# A helical minibinder and a bacterial nucleotidyl transferase domain

The target was a bacterial nucleotidyl transferase domain-containing protein, possibly represented by a single domain.

Target sequence: MINILIPIAGKSRIFEDQFFPKPLFEINDRTMIEYPLTALNRIQETKRFVFVAREDECVKFHLDKTLKLLTGRDTVIIRQQTETKGAACSCLLAIDHINNDSPLIISNADQYLDIDYNVLLKYFLDQDVDGGVVCFDSVHPQWSYAKLDADRTILQTAEKNPISRHAIAGLYYFKRGRDFIEAAEKTIEKQAHVNGIYYIAPVYNELVLKGCRLKAFLVENDRYYSFYSFARIREFEKLNIKI

Starting binder sequence: SSEEEEEEEMKKKIIRLIIRVWRIVASNLEEAEEIMEEIKELASQVEDLTDEIDEAIREASEAVEEMKEALQ

The two are predicted to dock like this:
């Protein structure tokens, strides 16, 4: 069984003036959260969704009920009461559900990653990796980055610092959820944040130090769309992709 | 069969309408009420709604009624 963890309780400055919370903002007649769920729901292996969602958004907009209807009755909703210092911290709120030997996927909620996750999972399983990421080509400073060797082994990760041309899409694989928990706790202990914010990608540096096998799966840029701005959302809408 | 495909498409439509009710009930109660009537009409045409869809319809109806009471 694979645990799929989606932190959606972060604040977004560009959405502060919007009536609807970001996960429920509509893009071409679908809520934003439906876009990453489309591919994740097609994973054939037995899976369980775990969301970290804001308590106030669950109460006012019934976000928790929508998430369960989209992903099934076994879905876990963790209601975050107060803001955390980033997605890595929010993911730690799921410790009771992911601190185990089951595989873990962490996915951003504000993206469309148009790949076959069964192919991705086979790629990681065939190489018996301890963790992995999905990368696309970019040098724009806004992304997370993975420095790779010739065999696509992850040598280092960085947030908002293009240490390579391999930008990380918002999908993070761990063979065992306990490895993520341990690495995230060490990242926080060492204060390895960017401007006070603990992101997920730097967590892989603790796995590198531990000697873990880490691989990147490379995708073409037209397979990944991030909804980090209204301009990017408008560009995505012009593609008229139906989910 | 073609009837099974039509029924599955109707269930998908019901699910999307439920999600829309939950999204908008706080801001557009009139539209949410109209959508609830459409959900009921579609549900009457499906012989075998799953327990999950039946429960979601009840919960969406409850959300609408709670908002009506709050607004008097």
């Amino acid at each position: 069984m694979i645990n799929i963890l989606i932190p959606i309780a972060g604040k977004s400055r560009i959405f502060e003036d919007q009536f609807f919370p970001k996960p429920l903002f509509e893009i071409n007649d679908r809520t934003m959260i439906e876009y990453p769920l489309t591919a994740l729901n097609r994973i054939q292996e037995t899976k369980r969704f775990v969301f970290v969602a804001r308590e106030d958004e669950c109460v006012k907009f019934h976000l928790d009920k929508t998430l369960k209807l989209l992903t099934g009755r076994d879905t876990v909703i963790i209601r975050q009461q107060t803001e955390t210092k980033g997605a890595a911290c929010s993911c730690l709120l799921a410790i009771d559900h992911i601190n185990n030997d089951s595989p873990l996927i962490i996915s951003n909620a504000d993206q469309y990653l148009d790949i076959d996750y069964n192919v991705l999972l086979k790629y990681f399983l065939d190489q018996d990796v301890d963790g992995g990421v999905v990368c696309f080509d970019s040098v724009h400073p806004q992304w997370s980055y993975a420095k790779l060797d010739a065999d696509r082994t992850i040598l280092q990760t960085a947030e908002k610092n293009p240490i390579s041309r391999h930008a990380i899409a918002g999908l993070y694989y761990f063979k065992r959820g306990r490895d993520f928990i341990e690495a995230a706790e060490k990242t926080i202990e060492k204060q390895a944040h960017v401007n006070g914010i603990y992101y997920i990608a730097p967590v892989y540096n603790e796995l590198v130090l531990k000697g873990c096998r880490l691989k990147a799966f490379l995708v073409e840029n037209d397979r990944y769309y991030s909804f980090y701005s209204f301009a990017r959302i408008r560009e995505f809408e012009k593609l008229n992709i139906k989910i | 069969s073609s009837e099974e495909e039509e029924e599955e498409e109707m269930k998908k439509k019901i699910i999307r309408l439920i999600i829309r009710v939950w999204r908008i009930v706080a801001s557009n109660l009139e539209e949410a009420e109209e959508i609830m009537e459409e959900i009921k009409e579609l549900a009457s045409q499906v012989e075998d709604l799953t327990d999950e869809i039946d429960e979601a319809i009840r919960e969406a109806s409850e959300a609408v009624e709670e908002m009506k009471e709050a607004l008097q």

All structures and binding changes described here are computed predictions for each mutant, not measurements.

## Charged contacts with the target's Arg73 and Glu26

The first mutant changed Glu52 to Asp in helix 3 of the binder, where the glutamate lay against the target's Arg73 and formed a salt bridge with it. The calculation showed no real preference between the two. Aspartate kept both the packing and the bridge, suggesting that a shorter acid could do the same job. The starting design remained the parent sequence, the best so far and the basis for the next mutant.

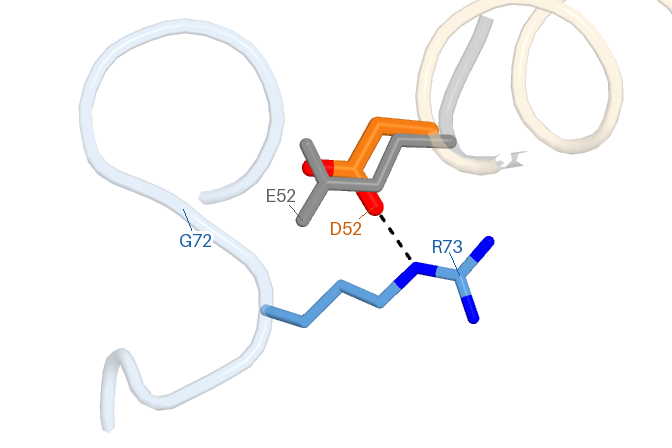
Glu52 to Asp beside the target's Gly72 and Arg73, with the old side chain in gray, the new one in orange and target residues in blue. In every panel, a dashed line is a polar contact in that particular model; the discussion ignores those that don't recur across predictions.

In helix 1, the binder's Arg20, which formed a salt bridge with the target's Glu26, was changed to Lys. This mutation was predicted to be harmless, with no benefit either, and was not kept. Lysine made no lasting contact with the target, while the binder's Asp51 gained a backbone hydrogen bond with target Arg73. Either the original bridge was worth little or the new bond offset its loss.

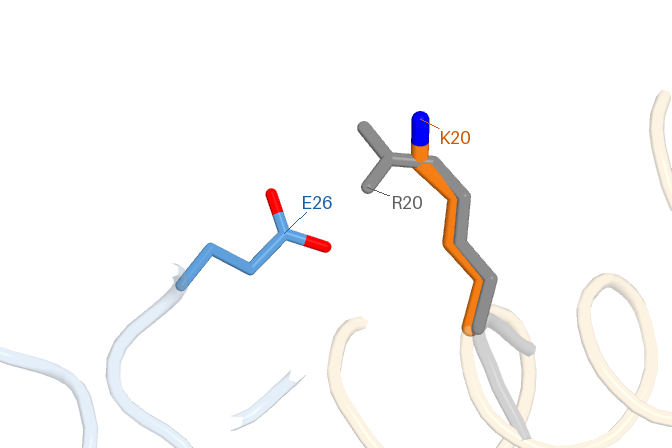
Arg20 to Lys, shown with the target's Glu26.

## Helix 1 and the target's nonpolar side chains

Arg23 to Met altered a helix 1 residue that packed against the target's Phe20 and Glu26, formed a salt bridge with Glu26 and hydrogen-bonded to the backbone of Leu24. The mutant ranked better and became the parent sequence. Methionine gave up the polar interactions and settled against Phe20 and Leu24, while the binder's Ala63 lost contact with target His62. A flexible, uncharged chain probably suited these oily neighbors better than arginine, whose charge is costly to remove from water.

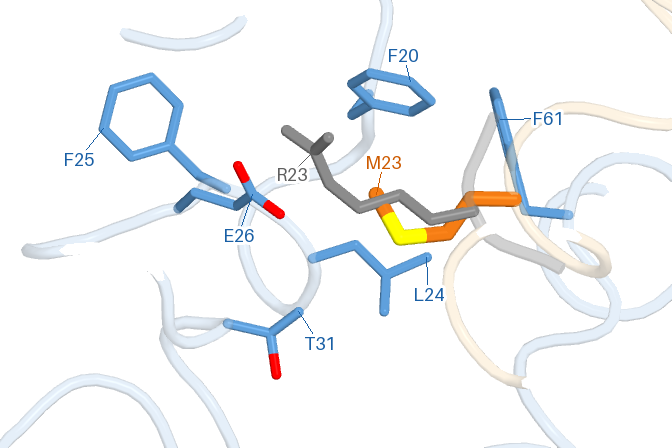
Arg23 to Met among the target's Phe20, Leu24, Glu26 and Phe61.

One helical turn earlier, the binder's Ile19 rested on the target's Thr66 and Leu70. Changing Ile19 to Gln was strongly disfavored by the calculation, and the isoleucine stayed. Glutamine still touched Thr66 but no longer packed against Leu70. The likely cost was the loss of a close hydrophobic fit, compounded by placing a polar amide in a nonpolar setting.

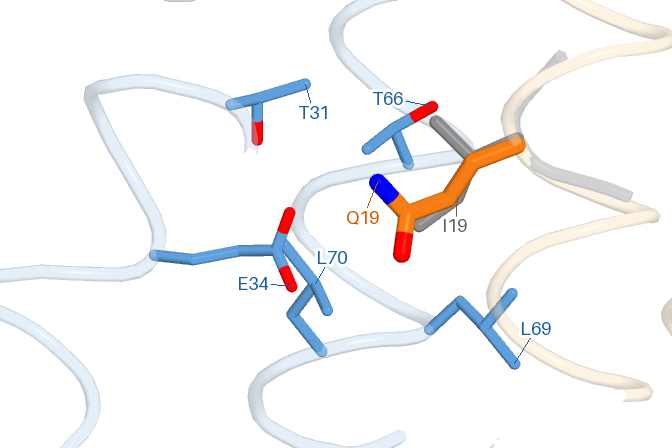
Ile19 to Gln, with target residues including Thr66, Leu69 and Leu70.

The next mutation, Trp22 to Phe, concerned a helix 1 side chain that spread across the target's His62, Lys65, Thr66 and Leu69. This mutant ranked far better and took over as the parent sequence. Phenylalanine retained only the His62 and Lys65 contacts. In helix 3, however, Asp51 gained packing and a salt bridge with target Arg73, and Glu59 packed against target Lys65. The smaller ring may have let the binder seat itself more comfortably, whereas the bulky indole had held helix 3 slightly away.

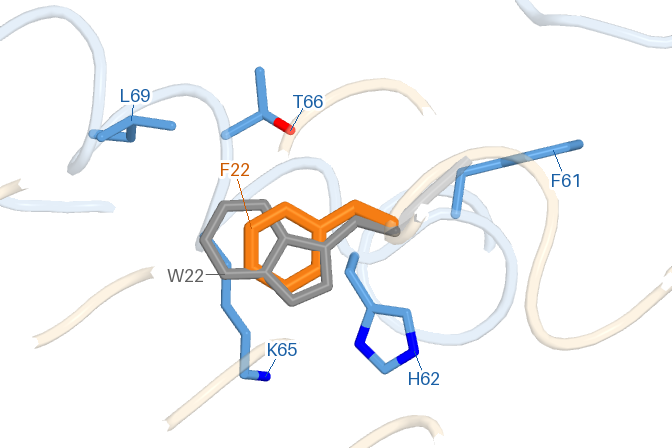
Trp22 to Phe near the target's His62, Lys65, Thr66 and Leu69.

## Helix 3 beside the target's Gly72 and Arg73

The binder's Glu55 only grazed the target's Arg73. Changing Glu55 to Gln, which removes the charge while preserving the size, left the ranking essentially unchanged, and the parent sequence stood. Glutamine had no persistent partner on the target, so this position seemed to contribute little.

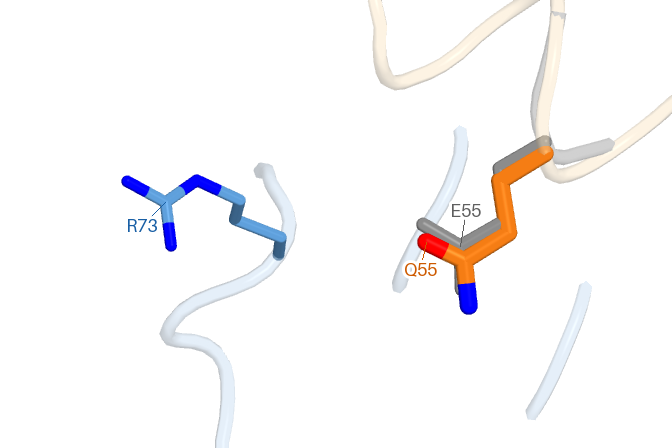
Glu55 to Gln, shown with the target's Arg73.

Glu52 to Asp was then tried in the current parent sequence, where the glutamate packed against the target's Gly72. The mutation was predicted to be neutral and was not adopted. Aspartate merely brushed the target's Leu69, Gly72 and Arg73. With the binder's Asp51 now pairing with Arg73, the length of the acid at position 52 apparently mattered little.

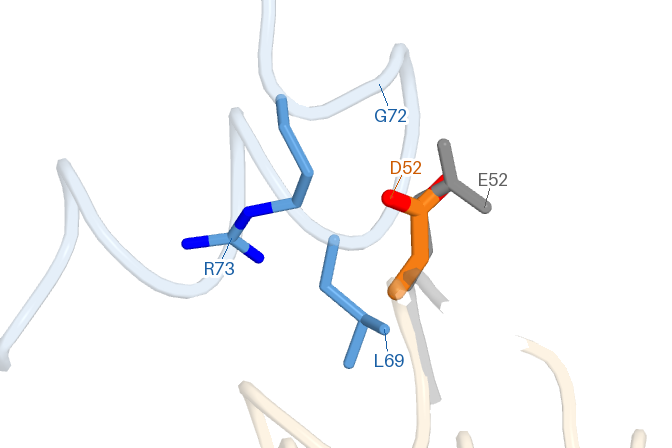
Glu52 to Asp alongside the target's Leu69, Gly72 and Arg73.

Glu52 to Tyr put an aromatic ring in place of the same contact with target Gly72. The calculation disfavored it, so glutamate was retained. Tyrosine packed against the target's Leu69, but the binder's Asp51 lost both its packing and its salt bridge with Arg73. The large ring probably disturbed a local arrangement that either acid could accommodate.

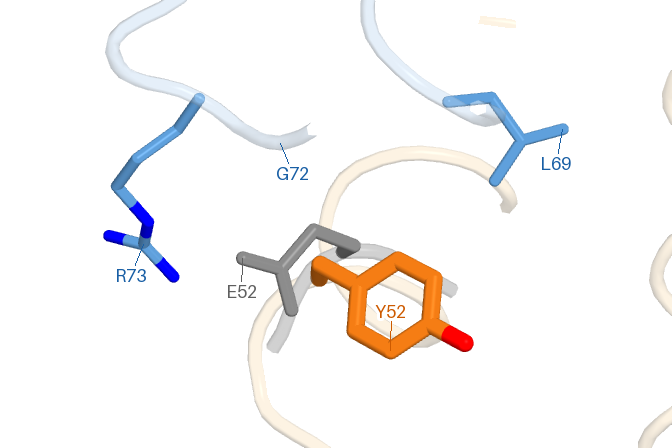
Glu52 to Tyr alongside the target's Leu69, Gly72 and Arg73.

## The target's Arg30 and the helix from Lys60 to Leu70

In helix 1, the binder's Arg16 sat close to the like-charged Arg30 of the target. Arg16 to Glu reversed that charge. The mutant ranked about level with the parent sequence and was set aside. Glutamate did form a salt bridge with Arg30, and the contacts do not explain why replacing repulsion with attraction brought no predicted gain.

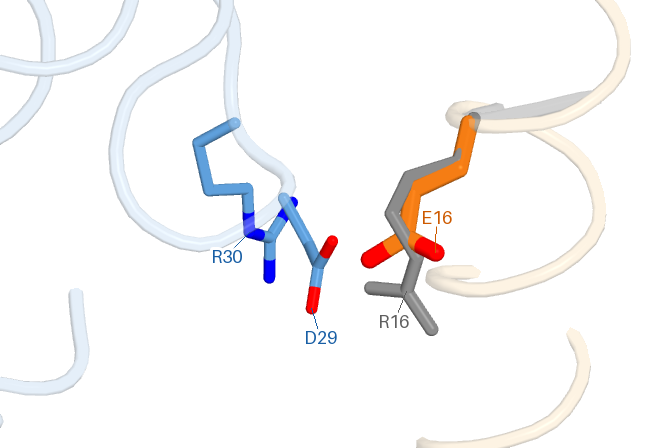
Arg16 to Glu near the target's Asp29 and Arg30.

Ile19 to Val shortened the binder side chain that lay on the target's Thr66 and Leu70. This was predicted to be harmful, and isoleucine again stayed. Like glutamine, valine kept the Thr66 contact and lost Leu70. Since valine is nonpolar and branched like isoleucine, hydrophobic character alone seemed insufficient: the side chain probably also had to reach Leu70. The penalty was milder than with glutamine, consistent with an added cost for polarity.

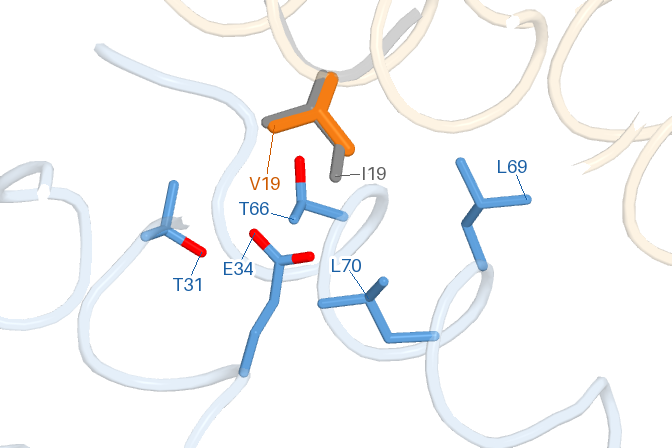
Ile19 to Val, with target residues including Thr66, Leu69 and Leu70.

Phe22 to Lys replaced the binder's ring against the target's His62 and Lys65 with a flexible, positive chain. The mutant ranked far worse and was discarded. No reliable bound arrangement emerged, so its contacts could not be read. Losing the aromatic surface and bringing a positive charge near Lys65 were both plausible causes.

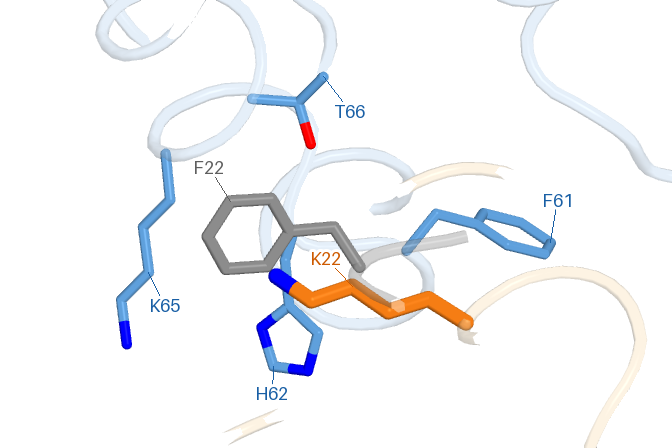
Phe22 to Lys near the target's Phe61, His62, Lys65 and Thr66.

In helix 3, the binder's Ala56 touched the target's Leu69. The calculation heavily disfavored Ala56 to Lys, leaving the parent sequence in place. This mutant also could not be positioned on the target with confidence. Alanine's methyl group implied a close approach to Leu69, which probably left no room for a long, charged side chain.

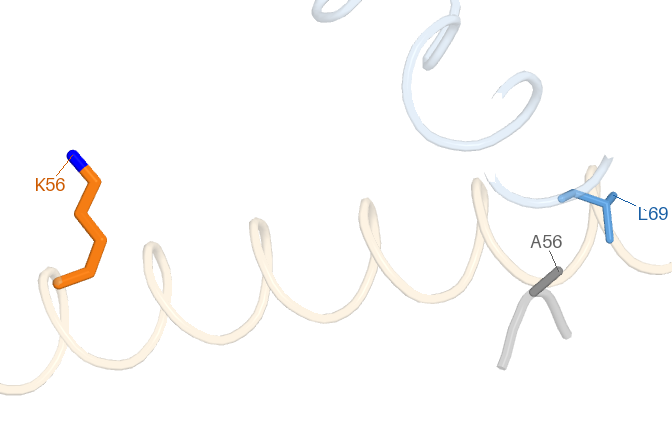
Ala56 to Lys beside the target's Leu69, with the mutant overlaid on the parent's pose.

Lys12 to Asp reversed the charge of a helix 1 residue that had no regular contact with the target. The mutation was predicted to be helpful and was carried into a new parent sequence. Aspartate formed a salt bridge with the target's Arg30. Replacing a positive charge with a negative one probably improved the local electrostatics. Glutamate at binder position 16 had paired with the same arginine without benefit, so the placement of the acid seemed to matter.

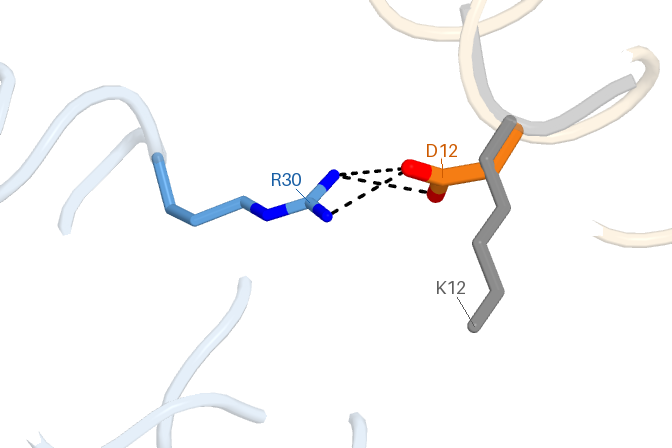
Lys12 to Asp, shown with the target's Arg30.

The binder's Glu59, in helix 3, lay against the target's Lys65. Glu59 to Lys made little difference to the ranking and was not retained. Lysine packed against Lys65 too, despite their like charges. The contact probably depended on the hydrocarbon portions of the side chains, with the charged tips free to point into water.

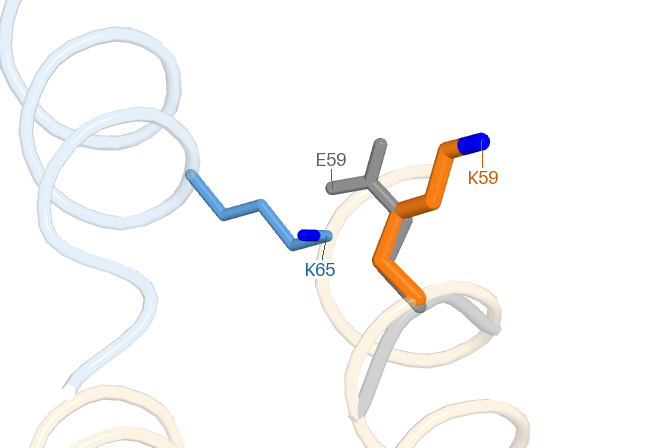
Glu59 to Lys, shown with the target's Lys65.

## Helix 1 beside the target's Phe19 and Phe20

Met23 to Tyr enlarged the binder residue that rested on the target's Phe20 and Leu24. It ranked worse, and methionine was kept. Tyrosine preserved those contacts, added packing against target Glu26 and Phe61, and hydrogen-bonded to Glu26, with which the binder's Arg20 also formed a salt bridge. In helix 3, though, Asp51 lost its packing and bridge with target Arg73, and Glu52 left target Gly72. The rigid ring may have shifted the binder, buying local contacts at the expense of the overall fit.

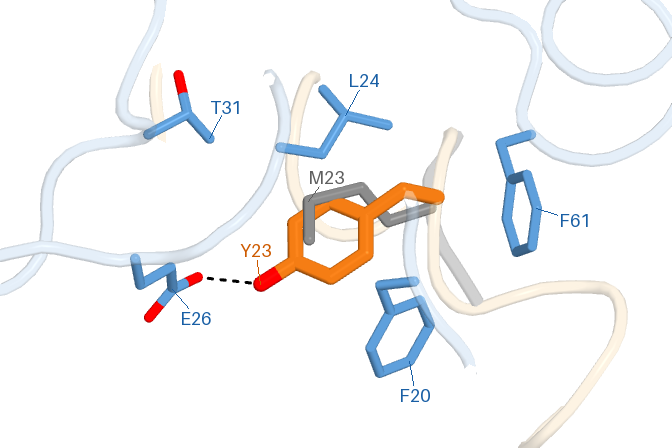
Met23 to Tyr among the target's Phe20, Leu24, Glu26 and Phe61.

Farther along helix 1, Ser27 touched the target's Phe19. The calculation was indifferent to changing Ser27 to Asp, so serine remained. Aspartate kept the Phe19 contact and formed a salt bridge with target Lys60, while the binder's Glu55 paired with target Arg73. Such bridges may have been too exposed to add much, since water competes well for surface charges.

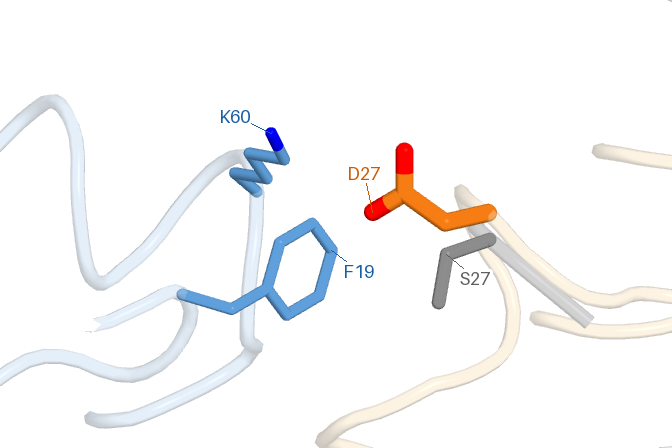
Ser27 to Asp near the target's Phe19 and Lys60.

Arg20 to Lys was revisited in this parent sequence, where the binder's arginine only skimmed the target's Phe20 and Glu26. Again the ranking scarcely moved, and the mutation was not taken forward. Lysine made just a glancing contact with Glu26, supporting the inference that this position bore little of the interface.

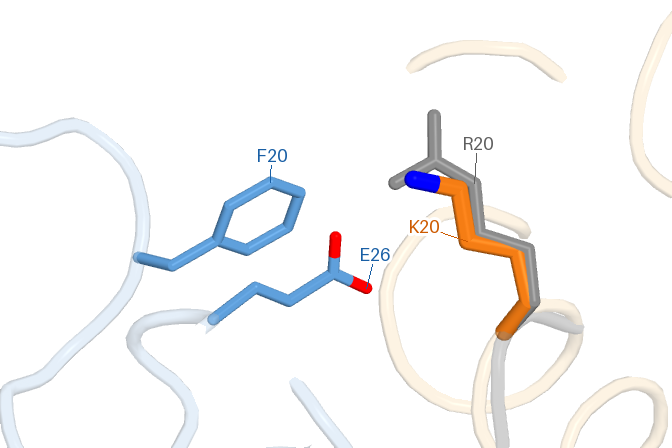
Arg20 to Lys near the target's Phe20 and Glu26.

## The interface as a whole

The best design carried Lys12 to Asp, Trp22 to Phe and Arg23 to Met. It ranked far better than the starting sequence, and its interface was predicted with confidence.

Final binder sequence: SSEEEEEEEMKDKIIRLIIRVFMIVASNLEEAEEIMEEIKELASQVEDLTDEIDEAIREASEAVEEMKEALQ

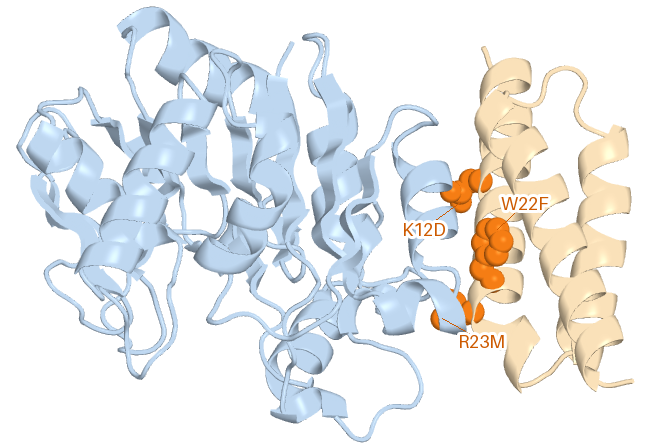
The final complex, with the target in pale blue, the binder in pale orange and side chains that differ from the start as orange spheres.

The predictions favored a closely fitted nonpolar center. On the binder, that meant isoleucine at 19 to reach the target's Leu70, phenylalanine at 22 against His62 and Lys65, flexible methionine at 23 against Phe20 and Leu24, and a small alanine at 56 against Leu69. The binder's Ile15 and Ile18 also packed on target Leu69, Ile24 on Phe20 and Ala63 on His62, although none was tested by mutation.

Around this center, the calculation favored an acid at binder position 12 facing the target's Arg30. The binder's Asp51 appeared worth preserving as a partner for target Arg73, since that bridge accompanied the large gain at position 22 and vanished in both disfavored tyrosine mutants. Binder positions 16, 20, 27, 55 and 59 tolerated the substitutions tried, and 52 accepted either acid.

The predictions argued against a shorter or polar residue at binder position 19, tryptophan or lysine at 22, arginine or tyrosine at 23, tyrosine at 52 and lysine at 56. Overall, they favored side chains sized to let both binder helices sit well on the target over those that simply added contacts.